# An antibody Fv against a PqqD family protein

The starting design is an antibody Fv whose long VH CDR3 loop lies along a strand of its target, a PqqD family protein from Balneolaceae. No binder here has been made or tested: all structures and binding effects are computed.

Target: MLTNIDKKMTPDTIIKRTEKVLASSIGDELVMFDAEAGKYYGLNPVASNIWSLLDEPKSINELCDHLMNKFEITRENCIKEVIEFIPRLESKGLLEVVKNQE

Starting design: VH: QVQLVESGGGVVQPGRSLRLSCAASGFTFSTYLMHWVRQAPGKGLEWVAVMRSLLNLKDYVDSVKGRFTISRDNSKNTLYLQMNRLRAEDTAVYYCARVEIDDDKYFWELTLSSPKVWGQGTTVTVSS VL: DIQMTQSPSSLSASVGDRVTITCRASQGFPNLRGWYQQKPGKAPKRLIYALSSLESGVPSRFSGSGSGTEFTLTISSVQPEDFVTYYCLQADIFSWTFGGGTKVEIK

A model of the two together, with the target as the first chain:
């Protein structure tokens, strides 16, 4: 009945961004270079905001607190979008889920 | 078969204009960064311009800024280079080249920024 | 702005010789660097990408290497078809910087 520890995130899950990229803004997009992987990434405006908020590790709830101040979105939908977004960059080594803190 | 074919080159006088086309086939044109590269007679390769379909990213070499405009029509799978106020130093063979971008809902990824696929070129001669 | 210096501008060699061509980039990253071959009247052909990765279908006598600001193309034993022009490239996302080229001529 409890949360599946293998594949689920909760609103209290802490997210951390990598420091291995060089980043520059172009319009409302962030362009990043991962020198270790030899790859460029460009983040859309929503993803760019999430990335910028992760200058320090934050929970999904904390991210949504900030995003709800900027975007017209419910907390439920914000959490859904963030949970969809995180694994996509985690698979590239750009974000990681940090072990839960008490 | 993946193919890029340039056209629209010719002989023109200084101060005049030409529009080059690069017709693409055999791939999903809209998912590629497109570049123009030129080569003056007996000289080396010079990058000219880049365009990405999404986000309307464009950039140019300094010597052509304000005179050249890169554009694309994804419905026709065609890249364009509008060249205005042509100068003798614009005389060159013009190539188009592609670079693949992998698009996602939240981001895009570019794994290799250097080109493998080039067209065969179209010649522009600017002379009196 | 990136300055690219390719040397030599030309060289003479005999079939079977080892040939080394060098580029120096004023800035940038090794994994954006590569080498192209160009035969007269033809578009450039990629030989090496990501500093040292050999393109599919390119003979193993071609190799790329580098450290710091310098990177090299080596042809271990030049063949008759290799007497053409070579260009290095650093391919940044927004712009490409080519070397000035090296013409390899038969002695």

Numbering is sequential along each chain. Binder residues carry VH or VL; all others are the target's.

VH Y106, W108 and L110 make backbone hydrogen bonds with target N44, G42 and Y40, respectively. VH D104, K105 and E109 form salt bridges, while VH F107 nestles between the strand and a helix. The VL loops cover the neighboring surface, including I26, F33 and Y40.

## VL CDR3 and the Y40 region

Is VL I93L an improvement over the starting design?

Prediction: No, a step backward. Leucine rests on Y40 as isoleucine does, but the backbone hydrogen bond to it disappears. VH L110 and VL L32 also leave Y40, though VH L112 gains contact. Moving a side-chain branch seems to rearrange the neighbors.

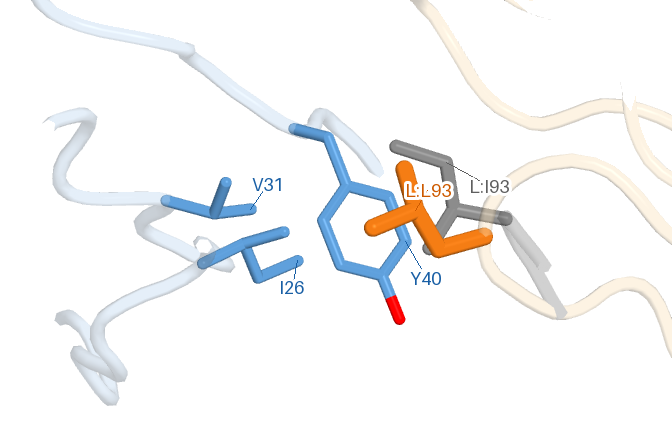
VL I93L near I26, V31 and Y40, with the old side chain gray, the new one orange and target residues blue. These views use one predicted model apiece and draw its polar contacts as dashes; the text follows the consensus of the predictions, so the two can differ.

Can I order VH L112I + VL I93L without worrying about losing binding?

Prediction: No, binding likely drops. VH I112 reaches Y40, where leucine has no steady contact, but VH L110 lets go. Hydrogen bonds from VL position 93 to Y40 and from VL N31 to A35 are also lost, which may outweigh the gain.

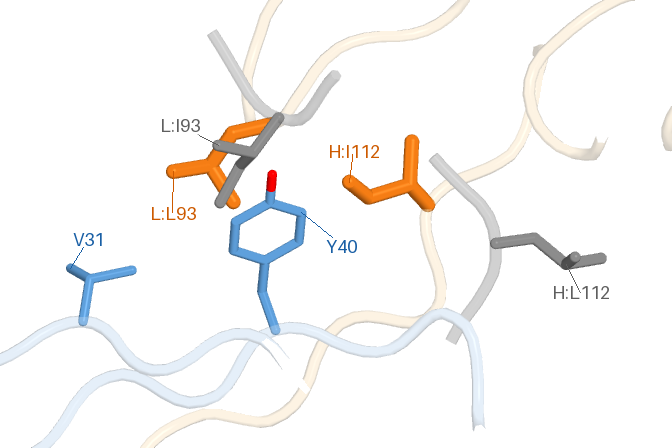
VH L112I + VL I93L beside V31 and Y40.

Does VH S53D + VL I93L raise, lower or preserve binding?

Prediction: Lowers it. Neither serine nor aspartate at this VH CDR2 position steadily touches the target. VL L93 again lacks the hydrogen bond to Y40, and VH W108 loses its bond to E29. Since VL I93L alone also fares worse, the aspartate's role is unclear.

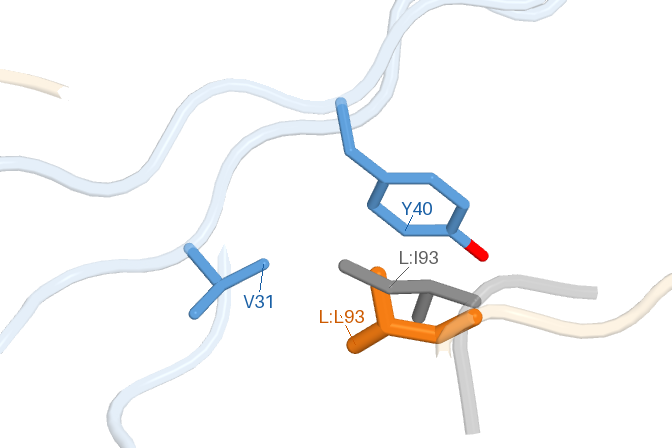
VL I93L beside V31 and Y40.

Does VL F94L improve on the best design so far?

Prediction: No, it is a step back. Leucine keeps the contact with I26, but VH W108 loses its packing against Y40 and Y41. The larger phenylalanine may help brace the heavy-chain loop.

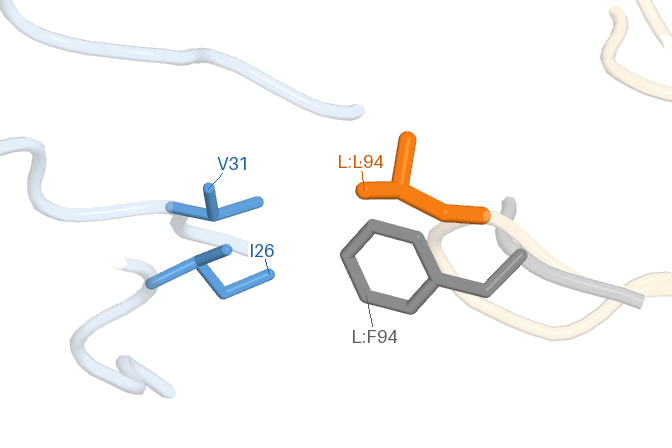
VL F94L with I26 and V31.

## Around K39 and Y40

Can I order VH L110V + VL I93K and expect to keep binding?

Prediction: No, binding likely drops sharply. Both backbone hydrogen bonds to Y40 survive, and lysine still lies against it. The shorter valine, however, no longer packs there. Lost nonpolar contact or the added charge could be responsible.

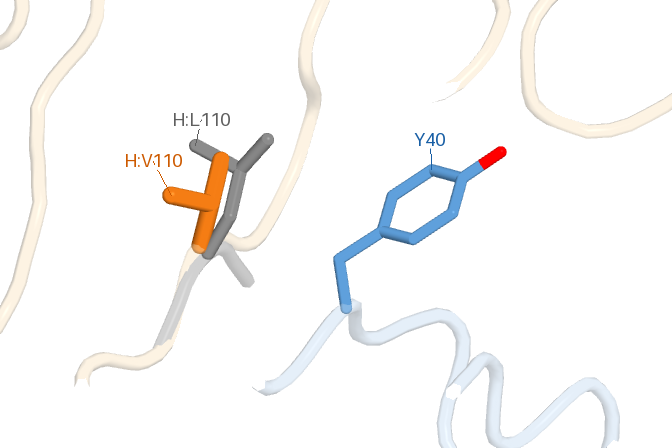
VH L110V beside Y40.

Does VH T111D + VL F29W raise, lower or preserve binding?

Prediction: Lowers it greatly. Threonine packs against K39, whereas aspartate only grazes it and forms no salt bridge despite the opposite charge. In VL CDR1, tryptophan keeps F33 and A35 but loses L22. Either edit could contribute.

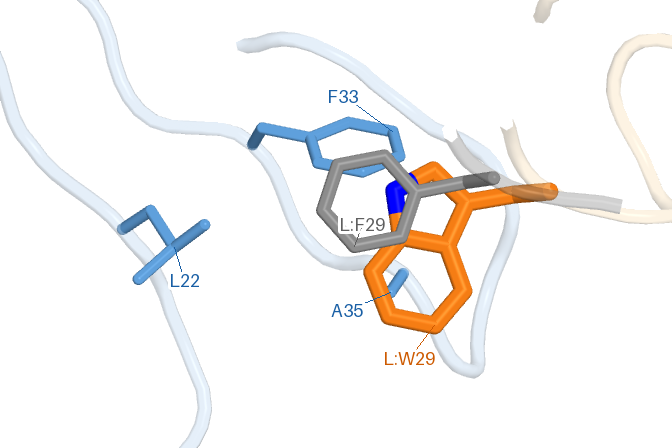
VL F29W with L22, F33 and A35.

Is VL D92T an improvement over the best design so far?

Prediction: Yes, an improvement. Both side chains only brush Y40, and VL N31 and L32 actually shed contacts, so the contacts do not explain the gain. Removing a charge beside an aromatic patch may help. VL D92T is carried into every later mutant.

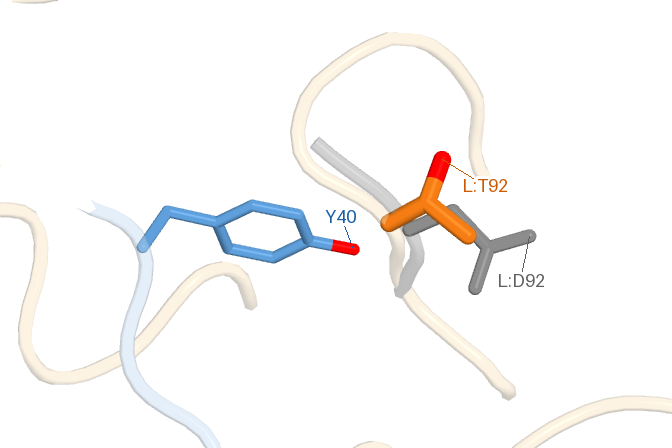
VL D92T near Y40.

## The flanks of the VH CDR3 contact

Can I order VH L55F + VH K105Y without risking binding?

Prediction: No, expect a large drop. VH position 55 trades E29 for V46, I73 and E81. Tyrosine keeps lysine's backbone bond to N44 but cannot form its salt bridges with E81 and E84. Losing that charge pairing is a plausible cause, though it is not isolated.

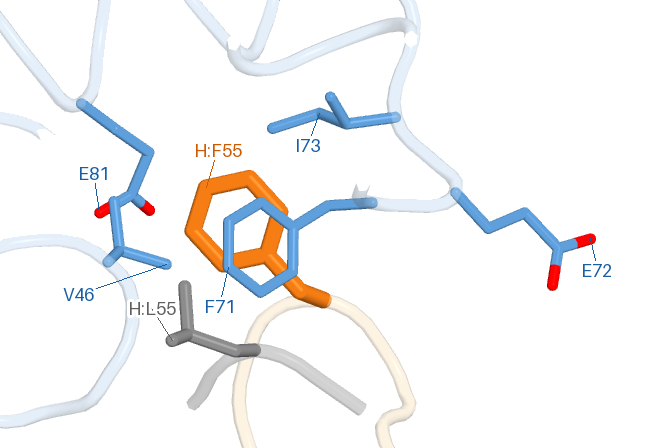
VH L55F with V46, F71, E72, I73 and E81, the old binder laid onto the new pose.

Does VH T111N raise, lower or preserve binding?

Prediction: Lowers it sharply. Asparagine gives up threonine's contact with K39, and VH E109 stops packing against K92, as it does in the mutant with aspartate here. Threonine's branched shape and methyl group may suit the lysine's hydrocarbon stem better than either replacement.

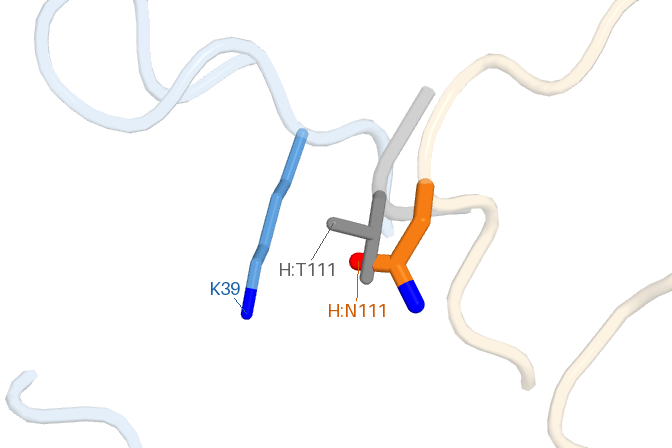
VH T111N beside K39.

Does VL L32Y improve on the best design so far?

Prediction: No, it is a big step backward. Leucine sits against F33, while tyrosine finds no steady partner. VL F29 also loses F33, and VH L110 and T111 lose packing, despite gains by their neighbors. The ring is probably too bulky here.

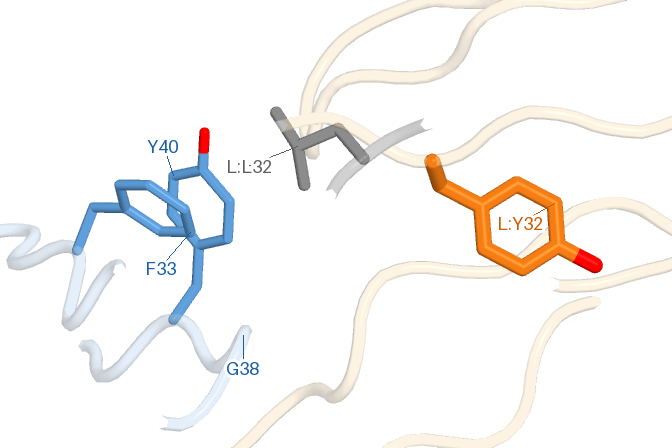
VL L32Y with F33, G38 and Y40.

Can I order VH S113K without worrying about binding?

Prediction: No, binding likely falls steeply. Serine hardly reaches Y40, yet with lysine the binder has no reliable modelled placement. A long, charged side chain might disturb the loop, but there are no dependable contacts to confirm this.

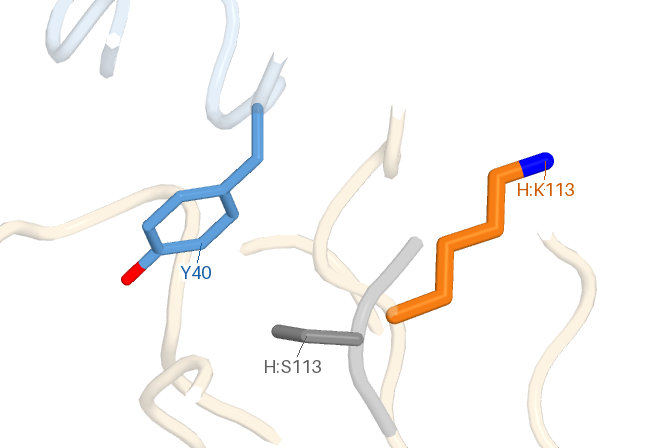
VH S113K near Y40, the mutant laid onto the earlier design's pose.

Does VL L32Y + VL I93L raise, lower or preserve binding?

Prediction: Lowers it greatly. VL position 93 keeps its packing on Y40, but tyrosine loses F33 and only skims G38. VH L110 and T111 lose packing just as with VL L32Y alone, which points to the tyrosine.

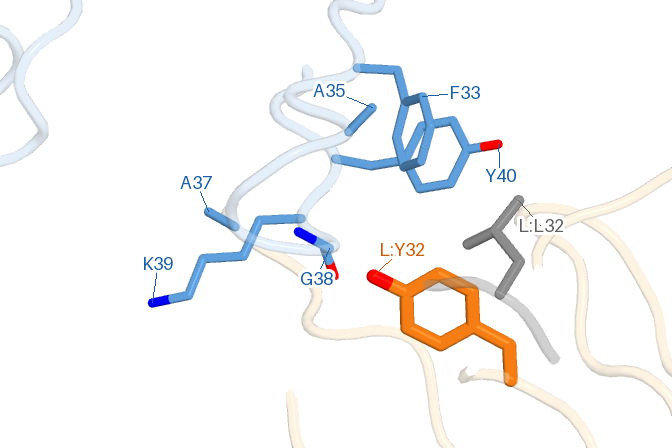
VL L32Y with F33, A35, A37, G38, K39 and Y40.

## The aromatic contacts and their neighbors

Is VH W108Y + VL F29R an improvement over the best design so far?

Prediction: No, a major step backward. The tryptophan spans V31 and Y40 through G42 and hydrogen-bonds to E29, while the phenylalanine covers F33 and A35. The mutant's placement is uncertain. A smaller ring and a charge on a nonpolar patch could each hurt.

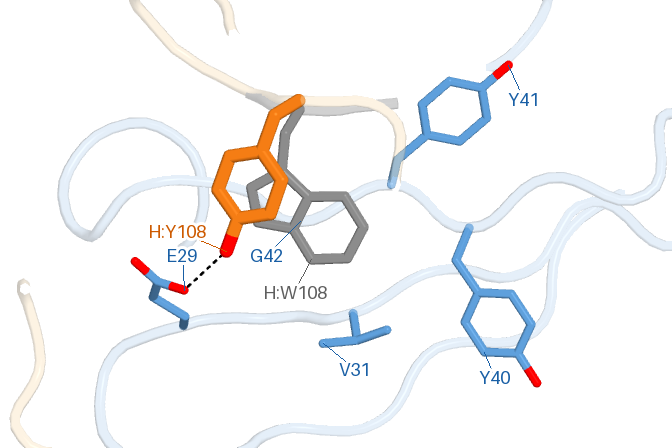
VH W108Y with E29, V31, Y40, Y41 and G42.

Can I order VH Y106R + VH F107L and count on keeping binding?

Prediction: No, binding likely drops sharply. The tyrosine hydrogen-bonds to E81 and E84 and lies against F85 and R88; the phenylalanine contacts Y41, L43, R88, L89 and K92. With both rings replaced, no trustworthy pose emerges, suggesting that at least one anchors the loop.

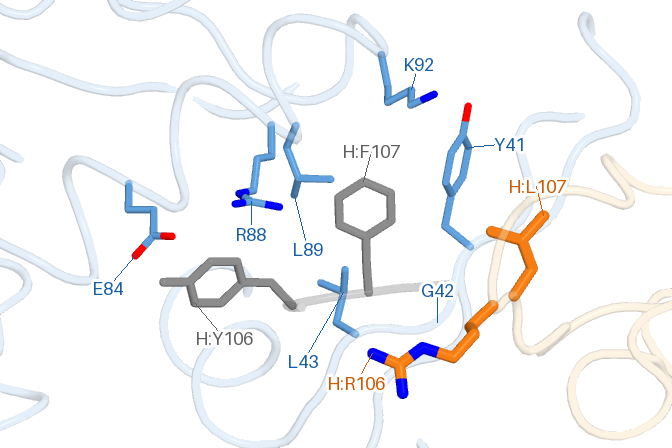
VH Y106R + VH F107L with Y41, G42, L43, E84, R88, L89 and K92, the mutant laid onto the earlier design's pose.

Does VL F94I raise, lower or preserve binding?

Prediction: Lowers it greatly. Isoleucine loses I26, and VH W108 stops packing against V31, Y40 and Y41. Leucine here also loosens that tryptophan, supporting a bracing role for the phenylalanine.

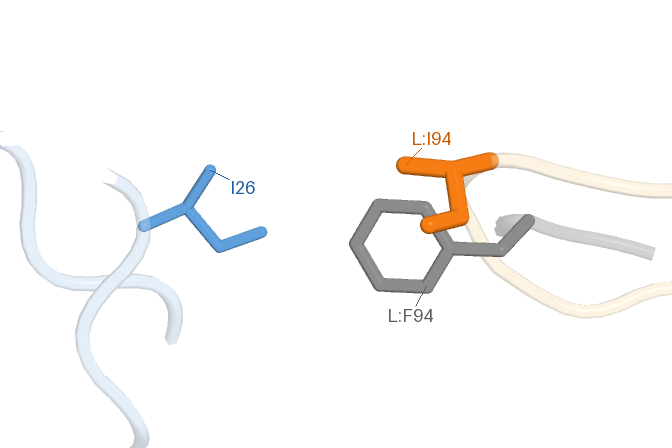
VL F94I near I26.

Does VH Y106E + VL N31T improve on the best design so far?

Prediction: No, it is a long step backward. Glutamate gains a salt bridge with R88 but loses tyrosine's packing and its bonds to E81 and E84. VH K105 loses both salt bridges too, perhaps because another acid crowds this acidic patch. Threonine shifts the VL hydrogen bond from the E36 backbone to that of A35 and touches G38; its share of the outcome is unknown.

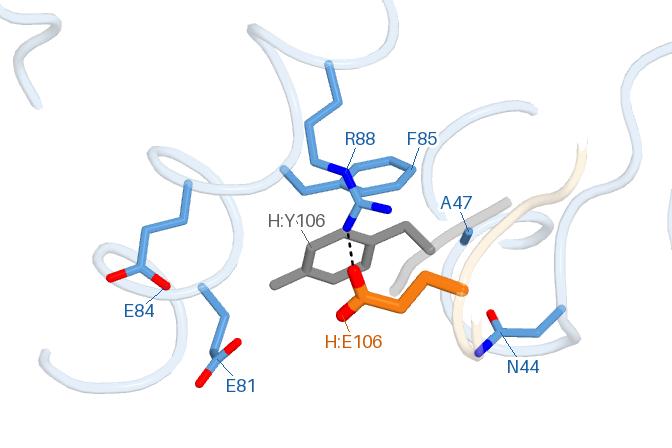
VH Y106E with N44, A47, E81, E84, F85 and R88.

Can I order VH L112I + VL I93L, now alongside VL D92T, without losing binding?

Prediction: Yes, binding should improve. In the best design so far, VL I93 only packs against Y40; leucine adds a backbone hydrogen bond. VH position 112 has no steady contact before or after, and neither edit can be credited alone. This pair fares worse with aspartate at VL position 92, so its effect appears to depend on that neighbor. Both edits are kept.

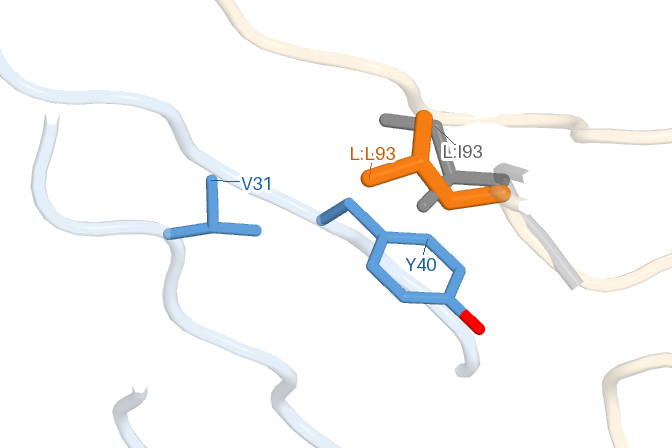
VL I93L beside V31 and Y40.

## What this target wants

The best design overall carries VH L112I + VL D92T + VL I93L. It has a confidently modelled interface and is predicted to bind far better than the start.

Final design: VH: QVQLVESGGGVVQPGRSLRLSCAASGFTFSTYLMHWVRQAPGKGLEWVAVMRSLLNLKDYVDSVKGRFTISRDNSKNTLYLQMNRLRAEDTAVYYCARVEIDDDKYFWELTISSPKVWGQGTTVTVSS VL: DIQMTQSPSSLSASVGDRVTITCRASQGFPNLRGWYQQKPGKAPKRLIYALSSLESGVPSRFSGSGSGTEFTLTISSVQPEDFVTYYCLQATLFSWTFGGGTKVEIK

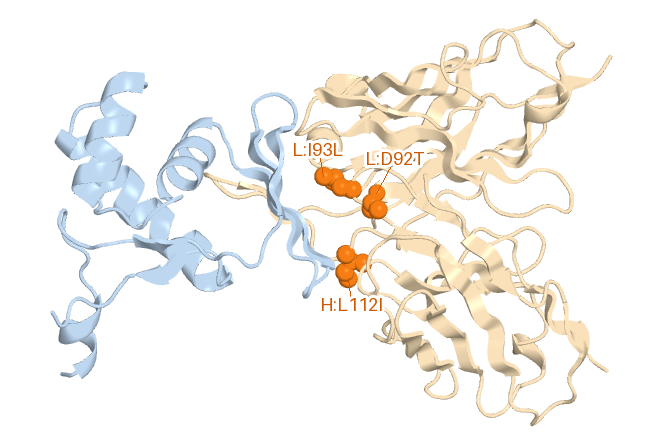
The final complex, with the target pale blue, the binder pale orange and side chains that differ from the start as orange spheres.

The predictions favor a VH CDR3 that pairs its backbone with Y40, G42 and N44 and keeps its aromatics: VH Y106 against the helix, VH F107 between helix and strand, and VH W108 over the strand. Around them, they favor complementary charges, with VH K105 facing E81 and E84, VH D104 facing R88, and VH E109 facing K39 and K92. Much of this support comes from paired edits or from contacts left unchanged.

Single edits support threonine at VH 111 against K39, a compact leucine at VL 32 against F33, phenylalanine at VL 94 against I26, and a small serine at VH 113. Near Y40, the predictions favor keeping VH L110 and combining VL T92 with VL L93 and VH I112.

They argue against shrinking the aromatics, adding bulk at VL 32, placing lysine at VH 113, or trading a well-packed ring for a salt bridge.